Scientist: What is the starting design, and how does it sit? The target is the ATP synthase epsilon chain from Clostridiaceae: MANNIKLSILTPQKTFYVGDVKEIITRTVEGEIGILPNHTDLVAFLTPTETILVEEDGSRKKVFTSTGILNVGESEVSFMCDASEWPDEIDIQRAETAKERAEKRLKTSNNIDVKRAELSLSRALARIKTKND

The binder is a nanobody, numbered sequentially along its chain: QVQLQESGGGLVQPGGSLRLSCAASGDFSSVDLVGWYRQAPGHQRELVAVKFGRRITLYTESVKGRFTISRDNARKMVYLQMNSLKPEDTAVYYCNAVRIVNGRLPDPDNEYWGQGTQVTVSS

Predicted starting complex, target first:
């Protein structure tokens, strides 16, 4: 198809998504990035976020993507991430509990625990946003 | 529709090499993604390698530099060359193929699996 991106989203356990999209909006360690067809080649580290897929019909799909590797080449993009979830797969109560635990740890933690708690908070916030948006 | 059958597994010493083959039958040309997964006893199946489209090849971190996935469209074959094998590579290895359809969860009409081949690396 003209002017599309072939996208795959992979987790260690399965192929989560394979399809054609017009645009991908996601987040890397260097910030938010929008990917259109014929984007320059790129390899980047993903951070937990609501990833937005703009499909051929213009509809927007929201998906939680965790930490991992983003590969962009010509009109082909792959996420290799630790977890990915559709909004209806997200257990909001567990995400809120994980948020609360991470916030508590940040109040009481040493240097190493702070970084782990920040990542746990980031994942929880991204899941909550993906579910509620 | 595509059918997949793996071969080439076996017993090998640490540091040794094996080449896994996956023979496809049916409409292999419509497959956009080929891959290998493995499952060790007591563990979930895990991704090993993927070849997607013309340019993207991905490996799980533990096999980078040691394993190479390749695809031969004329012969309808997917290969996994495994070098410098370690005991932790012991598993059943599964060939996987996916065709782009709607971009949702994979389903039986767009995702295909082989039956698996055992790889054993003696400790």
């Amino acid at each position: 198809m003209a002017n599309n991106i072939k996208l795959s989203i992979l987790t260690p356990q399965k192929t989560f998504y394979v399809g054609d999209v017009k645009e991908i909006i996601t987040r890397t360690v260097e910030g938010e990035i929008g990917i259109l067809p014929n984007h320059t080649d790129l390899v980047a580290f993903l951070t937990p976020t609501e990833t937005i897929l703009v499909e051929e019909d213009g509809s927007r799909k929201k998906v939680f993507t965790s930490t991992g590797i983003l590969n962009v080449g010509e009109s082909e993009v792959s996420f290799m991430c630790d977890a990915s979830e559709w909004p209806d797969e997200i257990d909001i109560q567990r995400a809120e509990t994980a948020k609360e635990r991470a916030e508590k740890r940040l109040k009481t933690s040493n240097n190493i625990d702070v970084k782990r708690a920040e990542l746990s908070l980031s994942r929880a916030l991204a899941r909550i946003k993906t579910k509620n948006d | 529709q595509v059918q997949l059958q793996e071969s080439g597994g076996g017993l090998v010493q640490p540091g040794g090499s094996l080449r896994l083959s996956c023979a496809a039958s049916g409409d292999f040309s419509s497959v956009d993604l080929v891959g290998w997964y493995r499952q060790a006893p007591g563990h979930q199946r895990e991704l090993v390698a993927v070849k997607f489209g013309r340019r993207i090849t991905l490996y799980t971190e533990s096999v980078k530099g040691r394993f190479t996935i390749s695809r031969d469209n004329a012969r309808k074959m997917v290969y996994l060359q495994m070098n410098s094998l370690k005991p932790e590579d012991t598993a059943v290895y599964y060939c996987n193929a996916v065709r782009i359809v709607n971009g949702r969860l994979p389903d039986p009409d767009n995702e295909y699996w082989g039956q698996g081949t055992q790889v054993t690396v003696s400790s």

Colleague: It lies across the target's strands. Its CDR2 reaches target Lys6 to Ser8 and Glu74 to Ser78, CDR3 covers the stretch around target Val18, and framework Tyr37 and Leu47 meet the loop around target Pro12. These structures and all binding effects are computed, not measured, and may be mistaken.

Scientist: What do the binder mutations p.Arg55His, p.Ile56Met and p.Arg104Ile do?

Colleague: Together they are predicted to be strongly deleterious, and no reliable pose emerges. In the baseline, Arg55 forms salt bridges with target Asp41 and Glu74, Ile56 rests on target Glu76 to Ser78, and Arg104 makes little contact. Shorter, mostly neutral histidine probably serves those acids poorly.

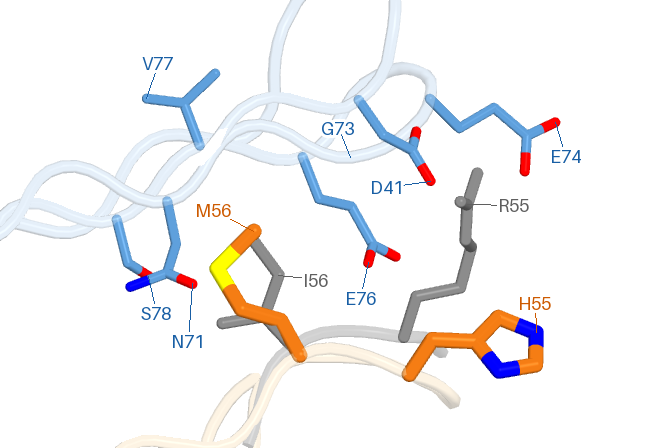
Close-up of p.Ile56Met and p.Arg55His near target Asp41, Glu74 and Glu76, with the variant laid onto the baseline pose, old side chains gray, new ones orange and target residues blue. Only one of the repeated predictions is pictured each time, with dashes for its possible hydrogen bonds; the text counts only contacts that most of the models share.

Scientist: And p.Arg54Glu with p.Leu105Ile?

Colleague: A large predicted loss, with the placement uncertain. Binder Arg54 pairs with target Glu74, so glutamate could turn attraction into repulsion. Branching at binder position 105 might also disturb its packing on target Phe16.

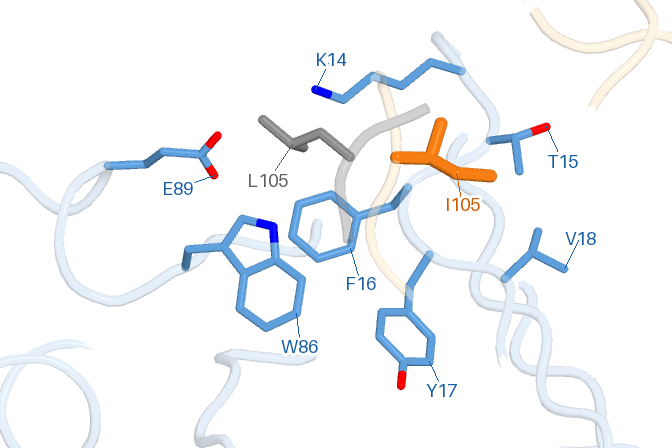
Close-up of p.Leu105Ile near target Thr15, Phe16 and Tyr17.

Scientist: How about p.Arg54Tyr, p.Leu58Ala and p.Ile100Leu?

Colleague: The predicted effect is strongly negative, again without a dependable pose. Tyrosine lacks the charge for target Glu74, and alanine offers less than leucine to target Asn71 and Met80. Binder Ile100, against target Lys6, Val18 and Gly19, changes shape too.

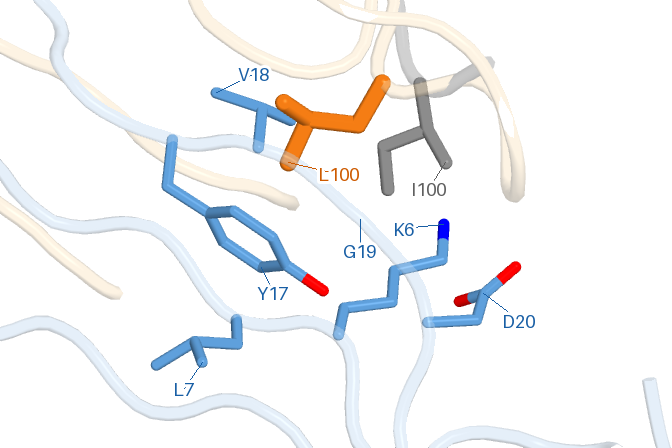
Close-up of p.Ile100Leu near target Lys6, Val18 and Gly19, with the variant laid onto the baseline pose.

Scientist: Suppose p.Leu58Ala comes with p.Arg54Gln and p.Arg104Tyr?

Colleague: That is predicted to impair binding severely, and the binder finds no clear seat. Glutamine can hydrogen-bond but cannot form a salt bridge with target Glu74. With binder Leu58 shortened again, the blame cannot be assigned.

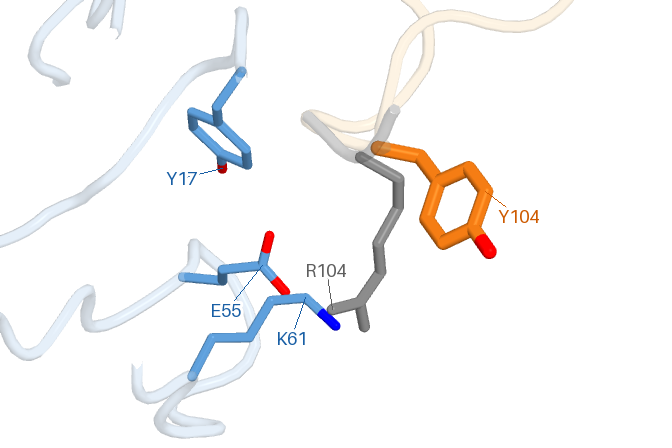
Close-up of p.Arg104Tyr near target Tyr17, Glu55 and Lys61.

Scientist: What about p.Phe52Tyr with p.Gly103Phe?

Colleague: They are predicted to be very damaging, leaving the pose unresolved. Binder Phe52 lies on target Lys6, Leu7 and Ser8, where an added hydroxyl may not fit. Binder Gly103 only grazes target Tyr17 and Val18, but its flexibility could matter to CDR3.

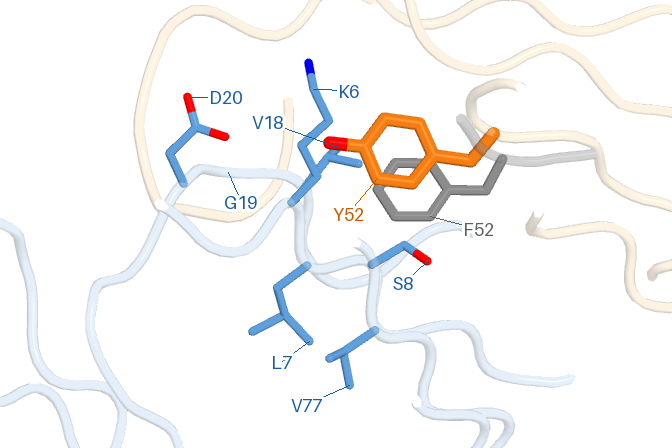
Close-up of p.Phe52Tyr near target Lys6, Leu7 and Ser8.

Scientist: And p.Leu33Ile with p.Phe52Arg?

Colleague: Another large predicted loss with no trustworthy pose. Leu33 in CDR1 makes only light contact. The likelier problem is trading a flat ring for a flexible positive side chain beside target Lys6.

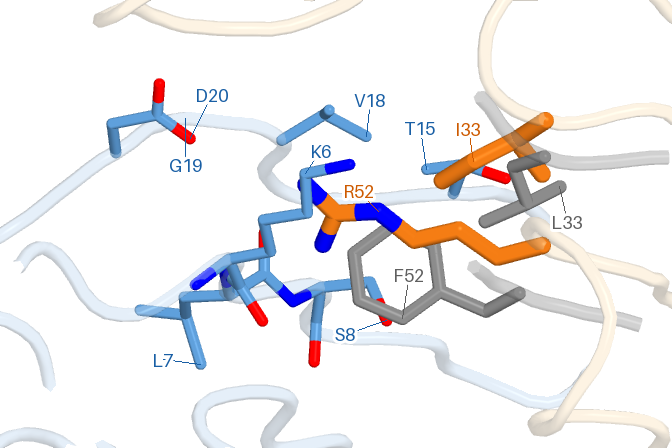
Close-up of p.Phe52Arg and p.Leu33Ile near target Lys6, Ser8 and Val18.

Scientist: How do p.Val50Leu, p.Gly103Ser and p.Pro106Arg fare?

Colleague: The predicted effect is heavily negative, and the arrangement is uncertain. Binder Val50 touches target Leu10, which leucine might crowd. Binder Gly103 and Pro106 contribute little contact, though replacing them could reshape CDR3.

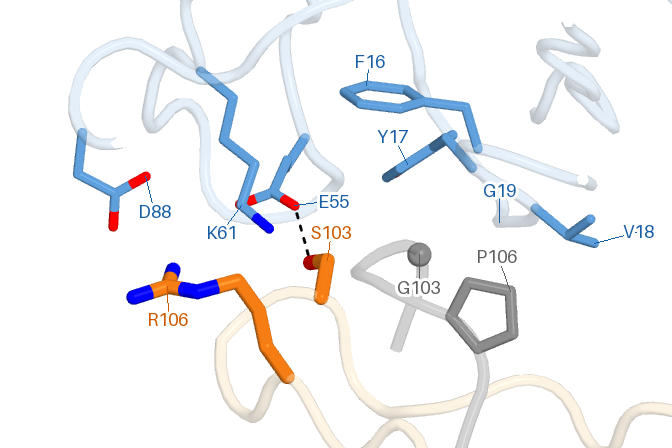
Close-up of p.Gly103Ser and p.Pro106Arg near target Phe16, Tyr17 and Val18.

Scientist: What about p.Val50Asn with p.Ile56Ala?

Colleague: A large predicted gain, making this the baseline. Binder Asn50 still meets target Leu10, while Ala56 gives up most of isoleucine's packing. CDR2 loses some salt bridges, but in CDR3, Asn102 now hydrogen-bonds to target Tyr17 and pairs backbones with target Val18. The binder may settle differently, since the mutated residues' own contacts don't explain the gain.

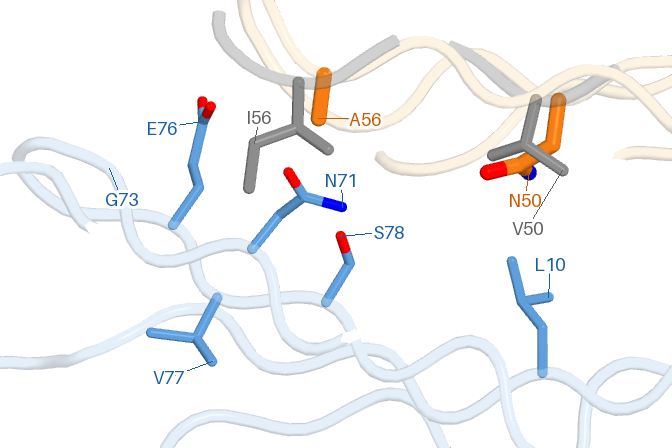
Close-up of p.Ile56Ala and p.Val50Asn near target Leu10, Glu76 and Ser78.

Scientist: From there, p.Gly53Arg with p.Ile100Ala?

Colleague: This is predicted to be beneficial and is carried forward. Binder Arg53 adds a salt bridge to target Glu76, despite lying near positive Lys6. Binder Ala100 sheds packing around target Val18, and Asp32 loses its bridge to target Lys6, but Arg54 and Arg55 regain target Glu74 and Asp41. Better charge pairing plausibly outweighs the losses.

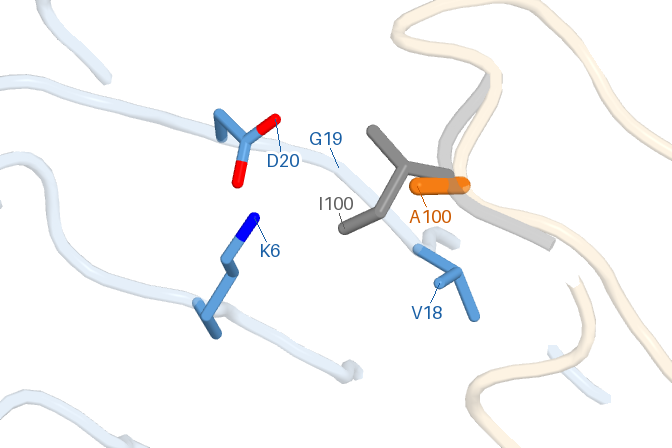
Close-up of p.Ile100Ala near target Lys6, Val18, Gly19 and Asp20.

Scientist: And p.Ala100Asp with p.Leu105Pro?

Colleague: They are predicted to impair binding, so the baseline stays. Binder Asp100 pairs with target Lys6 but sits near like-charged Asp20, and Pro105 abandons leucine's contact with target Thr15. CDR3 also loses hydrogen bonds to target Tyr17 and Val18, suggesting a displaced loop.

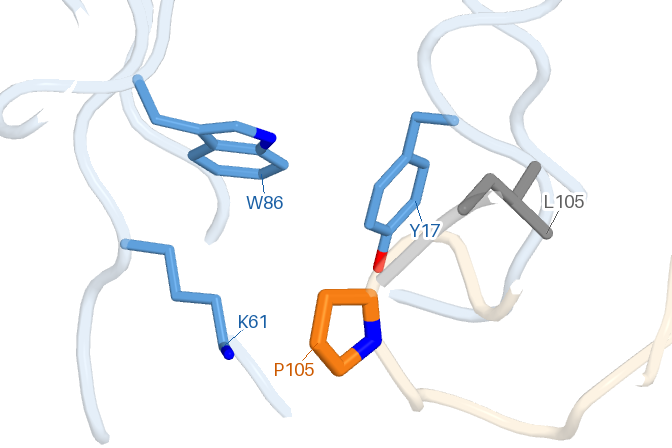
Close-up of p.Leu105Pro near target Tyr17, Lys61 and Trp86, with the old binder laid onto the new pose.

Scientist: What of p.Asn50Arg with p.Arg55His?

Colleague: The pair is predicted to be highly deleterious, with no convincing pose. Arginine may be too bulky against target Leu10. Histidine probably cannot replace binder Arg55's salt bridge to target Asp41 and hydrogen bonds to target Asn71 and the Val72 backbone.

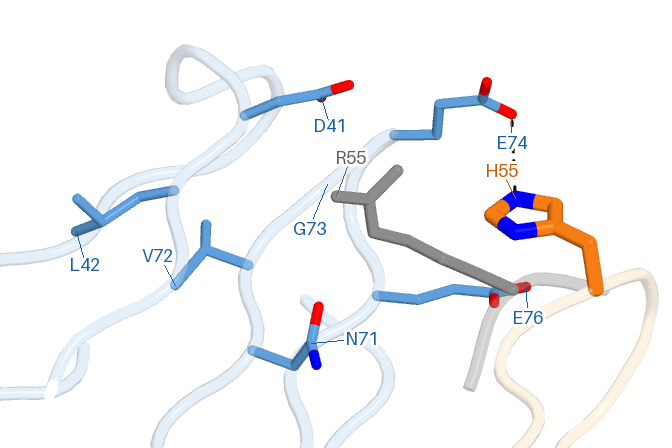
Close-up of p.Arg55His near target Asp41, Asn71 and Val72.

Scientist: How about p.Leu33Phe, p.Val101Thr and p.Leu105Phe?

Colleague: The predicted effect is strongly negative. Both rings add contacts, Phe33 with target Leu10 and Phe105 with target Tyr17 and Val18, while Thr101 keeps the backbone bond to target Val18. Yet binder Tyr37 and Val98 lose packing on target Lys14 and Thr15. Crowding is possible, but the contacts hardly explain so large a loss.

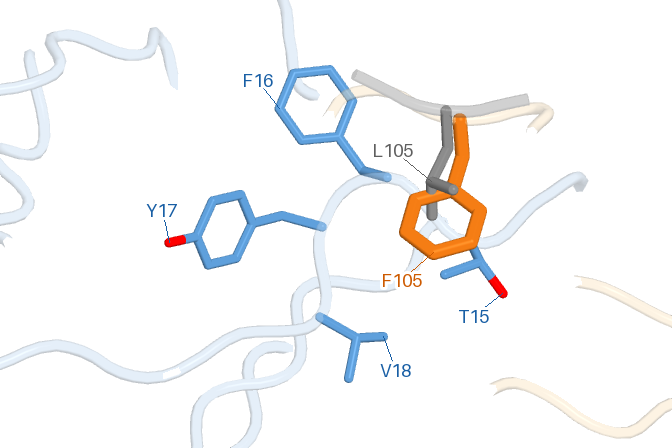
Close-up of p.Leu105Phe near target Thr15, Tyr17 and Val18.

Scientist: And p.Asp32Ala, p.Ala56Ile and p.Leu58Glu?

Colleague: These are predicted to improve binding and become the baseline. Restored Ile56 packs on target Glu76 to Ser78 again. Binder Glu58 keeps contact with target Met80 and adds a hydrogen bond to Ser78, which leucine's side chain cannot make. Binder position 32 remains peripheral, and Arg53 switches from target Glu76 to Asp20. No single mutation can take the credit.

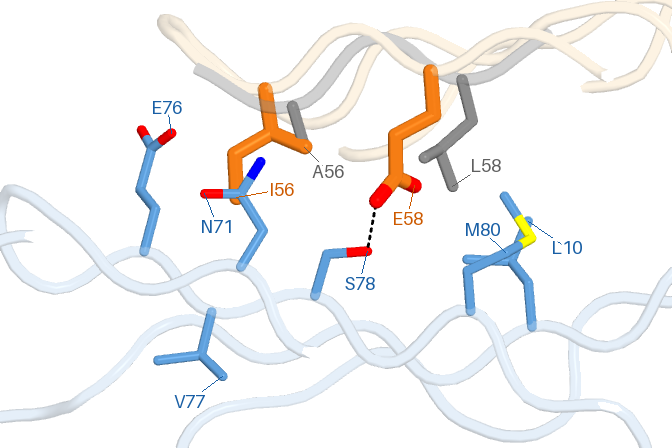
Close-up of p.Ala56Ile and p.Leu58Glu near target Glu76, Val77, Ser78 and Met80.

Scientist: What do p.Asn102Ser and p.Pro108Asp do?

Colleague: They bring a predicted loss and are dropped. Binder Ser102 lacks asparagine's hydrogen bonds to target Tyr17 and the Asp20 backbone, and Leu105 leaves target Thr15. Binder position 108 has no steady contact either way, so any effect there is probably indirect.

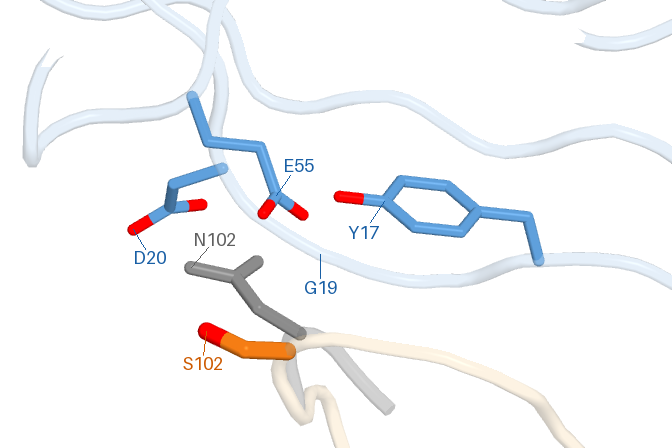
Close-up of p.Asn102Ser near target Tyr17, Asp20 and Glu55.

Scientist: And p.Asn102Ser with p.Asn50Val?

Colleague: This is predicted to be neutral, leaving the baseline unchanged. Binder Val50 meets target Leu10 as asparagine does, and here Ser102 keeps the bonds to target Tyr17 and Asp20. Serine can apparently serve, which casts suspicion on p.Pro108Asp in the previous variant.

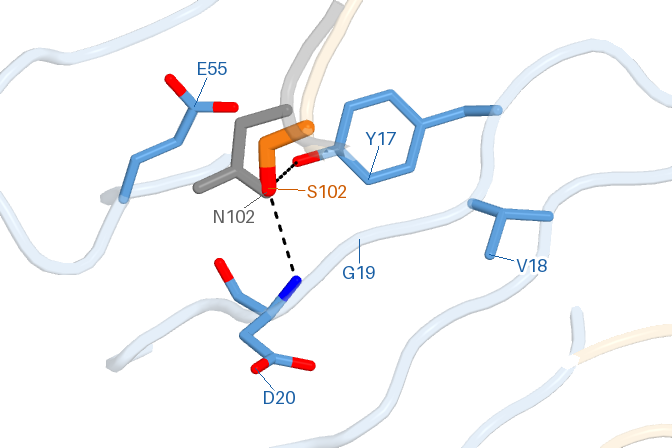
Close-up of p.Asn102Ser near target Tyr17, Val18 and Asp20.

Scientist: Which design is best overall?

Colleague: The one carrying p.Asp32Ala, p.Val50Asn, p.Gly53Arg, p.Leu58Glu and p.Ile100Ala, a large predicted gain over the start with a confidently modelled interface: QVQLQESGGGLVQPGGSLRLSCAASGDFSSVALVGWYRQAPGHQRELVANKFRRRITEYTESVKGRFTISRDNARKMVYLQMNSLKPEDTAVYYCNAVRAVNGRLPDPDNEYWGQGTQVTVSS

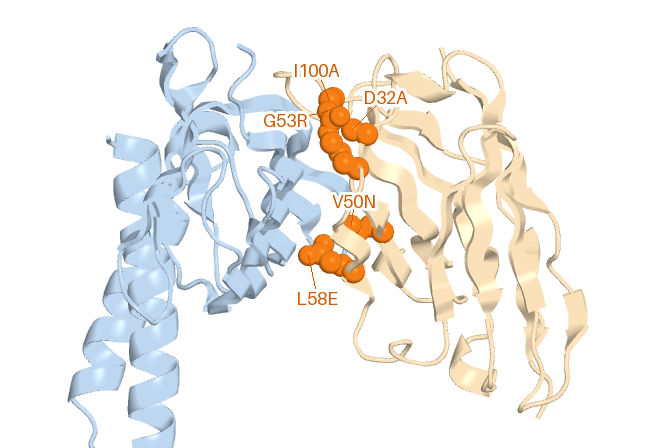
The whole final complex, with the target pale blue, the binder pale orange and side chains that differ from the start as orange spheres.

Scientist: So what does this target want from a binder?

Colleague: The predictions favor an arginine-rich CDR2, with Arg53 facing target Asp20, Arg55 facing target Asp41, and Arg54 retained. They favor Phe52 on target Lys6 to Ser8, a compact valine or asparagine at 50 and framework Leu47 against target Leu10, and Ile56 with Glu58 around target Ser78. In CDR3 they favor backbone pairing with target Val18, a small hydrogen-bonding side chain at 102, and Leu105 by target Thr15.

Predicted losses accompany replacing binder Phe52, Arg54 or Arg55, enlarging position 50, adding rings at 33 and 105, and altering CDR3's Gly103 or prolines. Those changes all come in combinations, so each warning is an inference.